User: The target is the MqsR toxin from Alphaproteobacteria.

Target sequence: MAPHNPLAKVRALAADEEACSFFSPVLEELRTRKLDTDDLRAIIQTELGEAHFSKSEPTRRHHPTTVSDYYSIWVDDCADWMFLKLLVTGADVLVVTSFKKDIDR

Starting minibinder: DELERETRRLIEEFRDDPELRKELESLLDIVEIVREVREVVEGASSERQRERFEKGLRALEEEEREAYAVARRLVEERRAQ

The predicted pose of the binder on its target:
Amino acid sequence: MAPHNPLAKVRALAADEEACSFFSPVLEELRTRKLDTDDLRAIIQTELGEAHFSKSEPTRRHHPTTVSDYYSIWVDDCADWMFLKLLVTGADVLVVTSFKKDIDR
Amino acid sequence: DELERETRRLIEEFRDDPELRKELESLLDIVEIVREVREVVEGASSERQRERFEKGLRALEEEEREAYAVARRLVEERRAQ
């Protein structure tokens, strides 16, 4: 099963800091781990792959145009398997809604 | 804020109705996303960032309105029975 938001597009958006937004819990998690948004954008650009994809979840049940993709990826700087949740809206904006320890790994 | 609180209340009220509960949970998700993107628009550091996020926000707000309308109709149907 492939991610709803094409990974090539997600990577391209992650390269542009003005195209990215991070939810407050994501910012707090990064700060706690002594990382910043540049670090997370780099992970998305260079380390995130389809093998890390787990599922998609649409924002609504009928004719959804916005779909979240869920990933699980080992991050050396965290020494953890990290759960990463993101979406693309308006074709040009990447929103990262979760980045936290993946308790299922 | 008011929509988010109402939605959480309705999820609890209709916890034994899986179809309605799923619709309300979807609504809550998009309400939270709209709030976050709206905050980015309000704090945008450049005109390009603002224009880009405003386009994304308009798309999300349209989805929010439709999700709310569906959820509202279902709630009213359940209460009329």
């Amino acid at each position: 099963m492939a991610p709803h938001n094409p990974l090539a597009k997600v990577r391209a958006l992650a390269a542009d800091e003005e195209a990215c937004s991070f939810f407050s819990p994501v910012l707090e998690e990064l700060r706690t781990r002594k990382l910043d948004t540049d670090d997370l954008r780099a992970i998305i650009q260079t380390e995130l792959g389809e093998a890390h994809f787990s599922k998609s979840e649409p924002t609504r049940r009928h004719h959804p145009t916005t779909v979240s993709d869920y990933y699980s990826i080992w991050v050396d700087d965290c020494a953890d398997w990290m759960f990463l949740k993101l979406l693309v809206t308006g074709a040009d904006v990447l929103v990262v809604t979760s980045f936290k320890k993946d308790i299922d790994r | 804020d008011e929509l988010e609180r109402e939605t959480r209340r309705l999820i609890e009220e209709f916890r034994d109705d899986p179809e309605l509960r799923k619709e309300l949970e979807s609504l809550l998700d998009i309400v939270e996303i709209v709030r976050e993107v709206r905050e980015v628009v309000e704090g945008a550091s450049s005109e390009r960032q603002r224009e880009r996020f405003e386009k994304g926000l308009r798309a999300l707000e349209e989805e929010e309105r439709e999700a709310y309308a569906v959820a509202r109709r279902l709630v009213e149907e359940r209460r009329a029975q």

All structures and binding effects here come from computation rather than measurement.

What does S26L do to the binder?

Expert: Predicted affinity stays about the same. In the binder's second helix, S26 only grazes the target's T59, R60 and R61, and leucine just brushes E57, P58 and T59. The binder's K22 gains a salt bridge to target E57, without a clear benefit. The starting design remains the baseline.

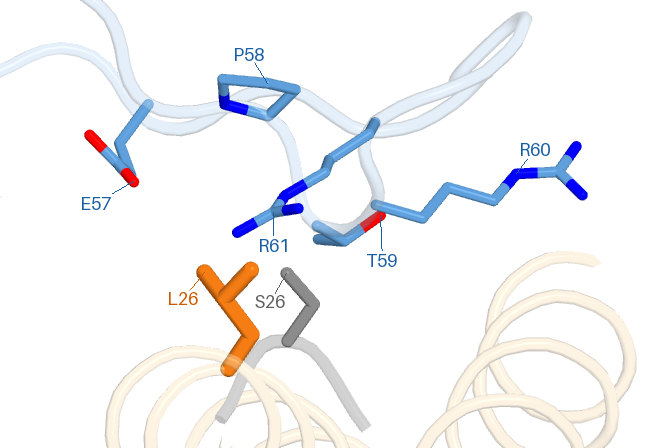
S26L beside target residues E57 to R61, with the old side chain gray, the new one orange and the target blue. Each close-up shows one of several predicted models, with close polar atoms joined by dashes; the text counts only contacts that most of the models share.

User: What about E66L, in the third helix?

Expert: Predicted binding is essentially unchanged. E66 lies against the target's R60 and forms a salt bridge with it. Leucine loses the charge pairing but keeps the contact, and the binder's A67 also meets R60, so the bridge appears dispensable. The change is not kept.

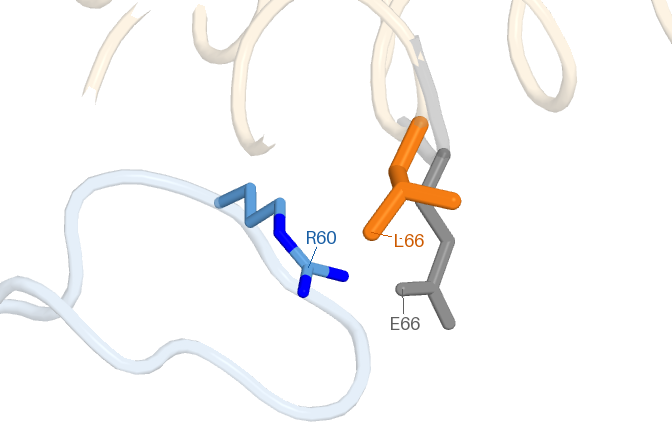
E66L next to target R60.

User: And E63Q?

Expert: Predicted affinity falls sharply. E63, in the third helix, hydrogen-bonds to the target's T59, T65 and T66, including the backbone of T66. With glutamine, the binder cannot be placed reliably. Glutamine is similar in size but neutral, with a donor replacing an acceptor oxygen, which suggests that this threonine-rich loop needs a carboxylate. E63 stays.

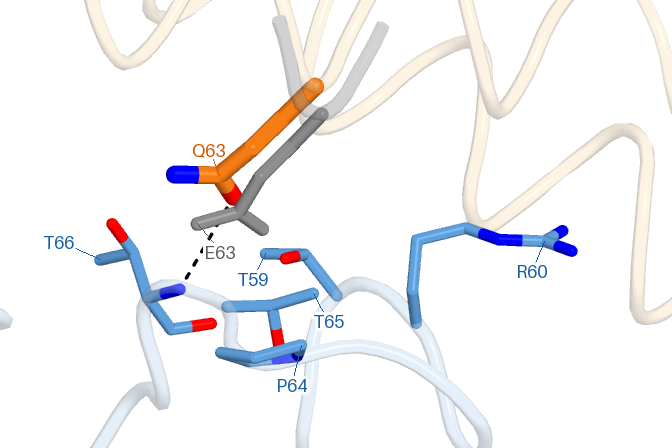
E63Q among target T59, T65 and T66.

User: The next step combines V37I, R48E and E66D. What happens?

Expert: This design is predicted to bind more weakly. I37 skims the target's S21 and V95, hardly more than valine does, and D66 keeps the salt bridge to R60. R48 lightly touches target E18, while E48 has no lasting contact. Repulsion from that acidic loop is plausible, but the changes are not separated, and none is kept.

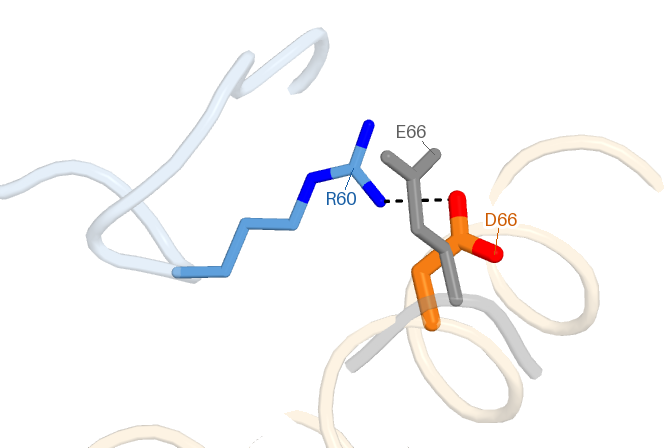
E66D beside target R60.

User: What about S26L together with I30L and A59E?

Expert: Predicted affinity increases. Marginal contacts become firmer: L26 rests on the target's E57, L30 rests on T59, and E59 reaches the backbone of G90 with a hydrogen bond that alanine's side chain cannot make. The bridge from binder K22 to target E57 appears again. S26L alone makes little difference, so the gain probably depends on one or both of its companions. All three enter the baseline.

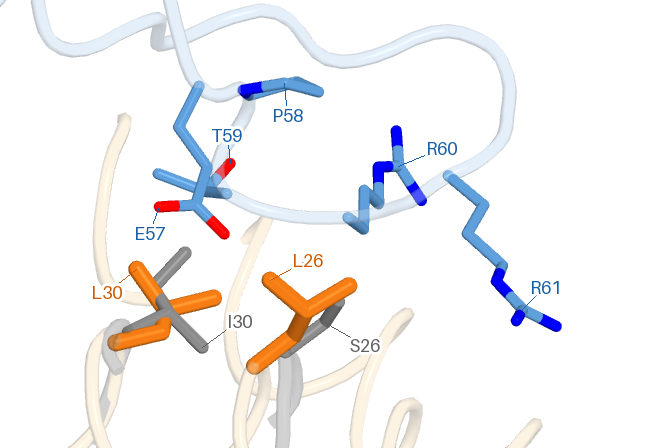
S26L and I30L along target residues E57 to R61.

User: What does G56A do?

Expert: The binder is predicted to bind more tightly. G56, in the third helix, offers a backbone hydrogen bond to the target's T89. Alanine instead sets a methyl group against T89 and V93, and binder E19 gains a salt bridge to target R61. The methyl probably fills a small gap on this strand surface, and alanine also favors a helix more than glycine does. A56 is carried forward.

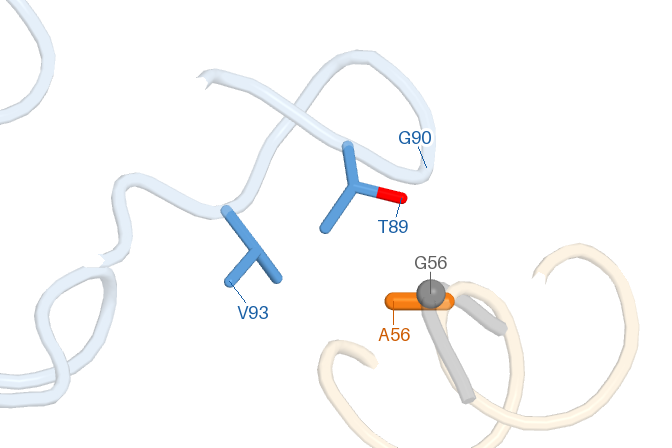
G56A facing target T89 and V93.

User: How do L27R, R48S and R52Q fare together?

Expert: Predicted affinity decreases greatly. Position 27 has no consistent target contact either way. In the baseline, R48 forms salt bridges with the target's D16 and E18, and R52 with D16. Serine loses contact altogether, while Q52 touches V93 and hydrogen-bonds to the backbone of A91 and D92. Removing both positive charges beside an acidic loop may be the cost, though no single change can be blamed. The baseline stands.

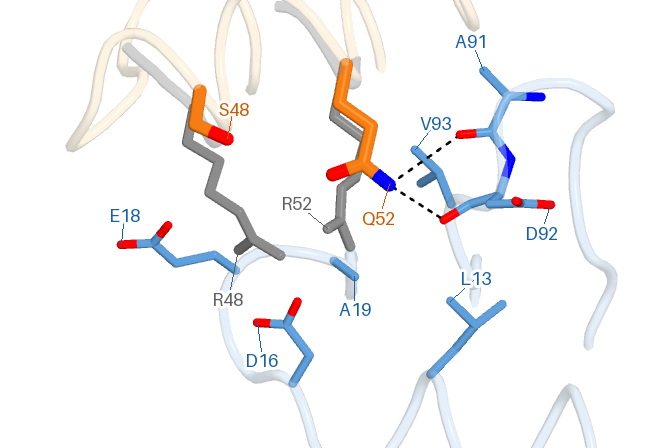
R52Q and R48S near target D16, E18, A91 and D92.

User: And F53M alone?

Expert: It is predicted to bind far more weakly. F53, in the third helix, covers the target's A19, C20, S21 and V93. Methionine reaches the same patch except for A19. A flexible chain probably fills this surface less well than a broad, rigid ring, so F53 stays.

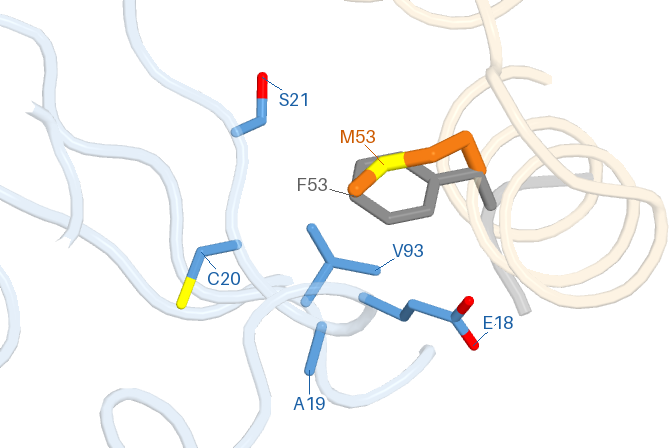
F53M over target A19, C20, S21 and V93.

User: What follows from Q49N, L60R and E63D?

Expert: Predicted affinity drops steeply, and no dependable binding arrangement emerges. In the baseline, Q49 leans on the target's E18, L60 sits against T66 and T89, and E63 bonds to the threonine loop. Aspartate may be too short for those bonds, or arginine may suit the leucine's site poorly, but their effects cannot be told apart. None is kept.

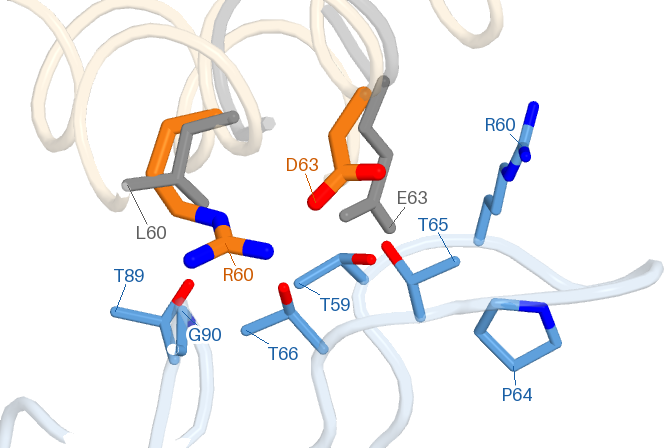
E63D and L60R, overlaid on the baseline pose, near target T59, T65, T66 and T89.

User: What about E23D, V40A and S45K?

Expert: Predicted affinity rises. D23 keeps glutamate's contact and salt bridge with the target's R61, position 40 still only grazes S21, and loop position 45 makes no stable contact. Elsewhere, binder E36 gains hydrogen bonds to target S24, and E19 gains a backbone hydrogen bond to R61, while F53 loses touch with A19. The changed residues' own contacts do not explain the gain. All three join the baseline.

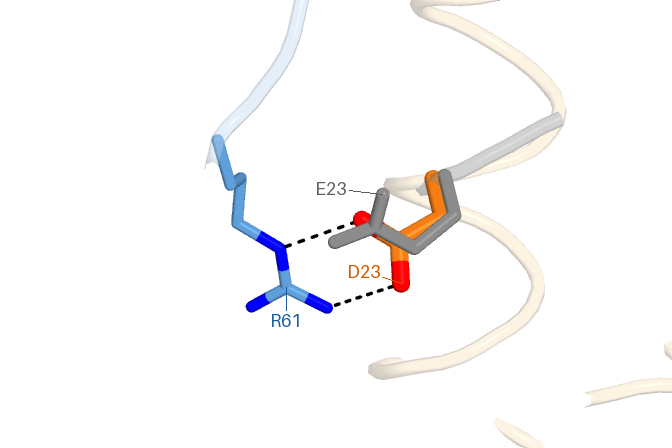
E23D beside target R61.

User: What does R52L do?

Expert: This binder is predicted to bind more tightly. R52 makes a salt bridge to the target's D16, bonds to the D92 backbone and touches A19 and V93. Leucine keeps only the A19 contact, while binder R48 settles against target E18. A compact nonpolar side chain may suit A19 and cost less to bury, with R48 still supplying positive charge nearby. L52 becomes part of the baseline.

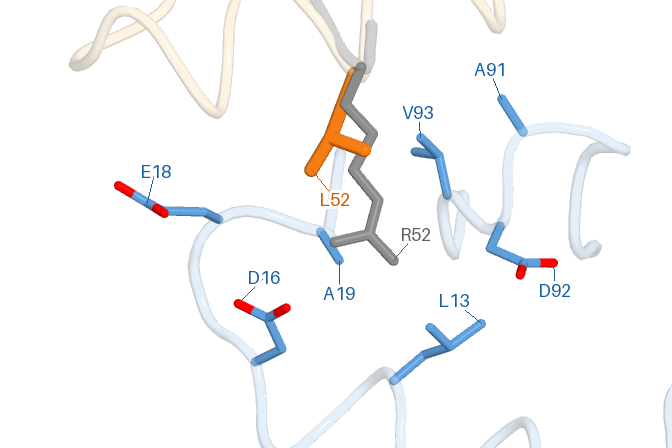
R52L near target D16, A19, D92 and V93.

User: Next are E36I, Q49W and E66D. What is the result?

Expert: Predicted affinity falls a long way, and the binder's placement becomes uncertain. In the baseline, E36 touches the target's F23 and hydrogen-bonds to S24, Q49 bonds to the E18 backbone, and E66 pairs with R60. Isoleucine cannot make those side-chain hydrogen bonds, and tryptophan may crowd the loop, but the cause is unresolved. The baseline is retained.

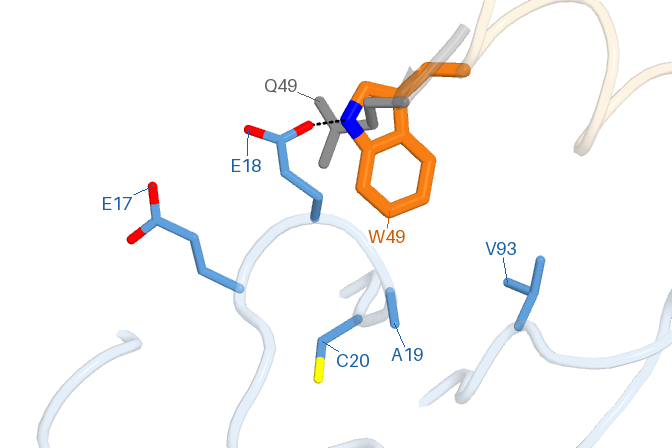
Q49W beside target residues E17 to C20.

User: And L26I?

Expert: Predicted affinity holds roughly level. Leucine lies against the target's E57 and R60, whereas isoleucine meets P58. Binder K22 loses its contacts with E57 and R61, and E19 its backbone bond to R61, so this edge of the interface seems forgiving. L26 stays.

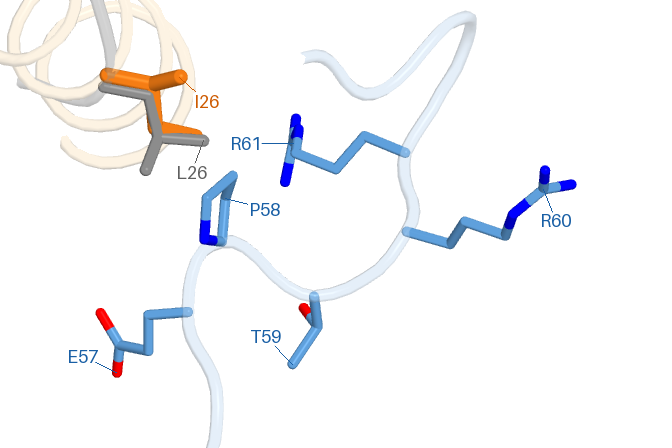
L26I along target residues E57 to R61.

User: What happens with R35E, L52R and E59A?

Expert: The design is predicted to bind much more weakly. Position 35 has no persistent target contact with either residue. R52 recovers its earlier contacts, including the bridge to target D16, while A59 gives up glutamate's hydrogen bonds to the backbone of G90 and A91. Undoing the favorable R52L probably contributes, and losing the hold on that turn may add to it. None is carried forward.

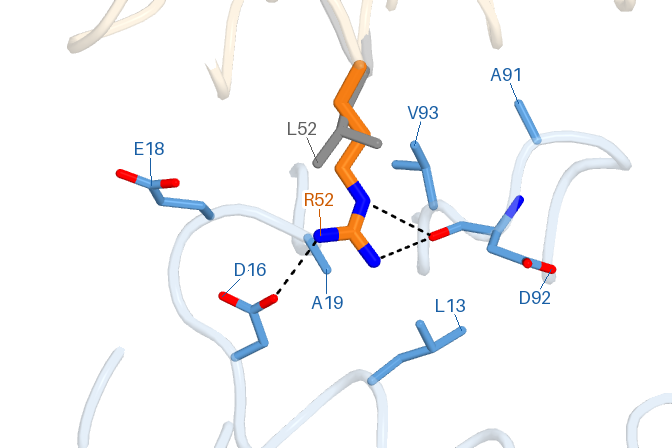
L52R near target D16, A19, D92 and V93.

User: What about E19D?

Expert: There is no clear shift in predicted affinity. In the second helix, aspartate preserves both the salt bridge and the backbone hydrogen bond to the target's R61. That long, flexible arginine can apparently accommodate either acid. The baseline keeps E19.

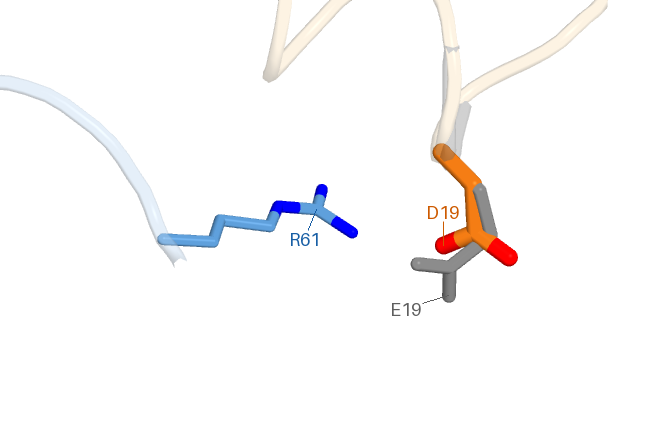
E19D next to target R61.

User: How about K55L, A56H and E59Q?

Expert: Predicted affinity decreases sharply, and the binder shifts on the target. L55 touches the target's A91 as lysine does. H56 keeps T89 but loses V93, and Q59 leaves G90 and A91 to bond with T65. The salt bridges from binder E19 and K22 also disappear. Histidine may be too bulky for alanine's niche, although this step does not isolate it. The baseline is unchanged.

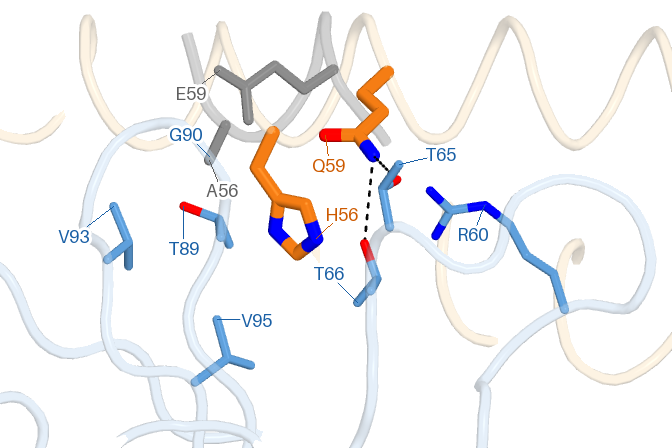
E59Q and A56H near target T65, T89, G90 and V93.

User: And E32F, E36K and F53Y?

Expert: Together they are predicted to bind far more weakly. F32 presses on the target's F23, which glutamate only brushes. K36 still touches F23 but loses the hydrogen bonds to S24. Y53 keeps phenylalanine's contacts and adds a bond to the C20 backbone, while binder I33 loses target L87. The new contacts evidently do not offset the disruption, whichever change causes it. These are dropped too.

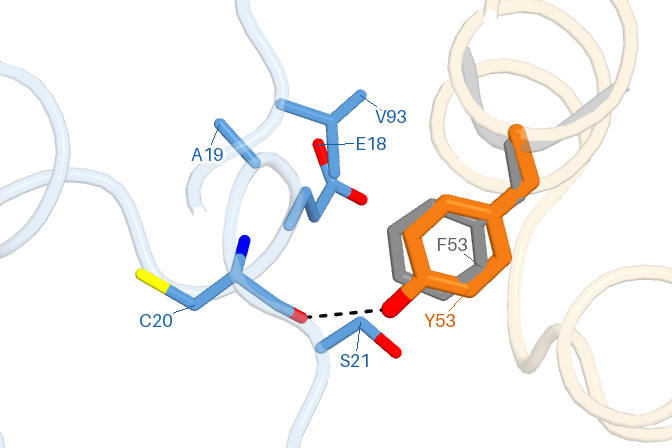
F53Y over target C20, S21 and V93.

User: Which design comes out best, and what does this target want?

Expert: The best carries E23D, S26L, I30L, V40A, S45K, R52L, G56A and A59E. It is predicted to bind much more tightly than the start, with a confidently modelled interface.

Final sequence: DELERETRRLIEEFRDDPELRKDLELLLDLVEIVREVREAVEGAKSERQRELFEKALRELEEEEREAYAVARRLVEERRAQ

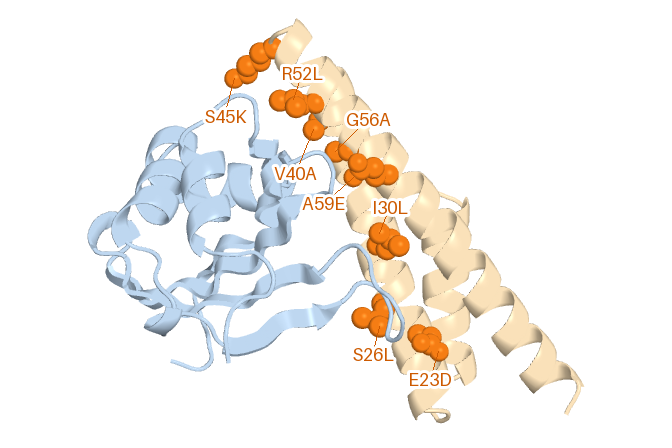
The final complex, with the target pale blue, the binder pale orange and side chains that differ from the start as orange spheres.

The predictions favor a nonpolar center on the binder: F53 over the target's C20, S21 and V93, a small A56 against T89 and V93, and L52 on A19. They also favor E63 for the target's threonine loop. These positions have the clearest support, from single changes.

Support is less direct for binder I33 on target F23 and L87, L30 on T59, E59 at the G90 turn, E36 at S24, Q49 at E18, and a positive R48 beside D16 and E18. Acids at binder positions 19 and 23 pair with target R61, while positions 26 and 66 tolerate some variation.

The predictions argue against neutralizing E63 or replacing the F53 ring with methionine and, more tentatively, against bulk at position 56 or removing the charge at 48.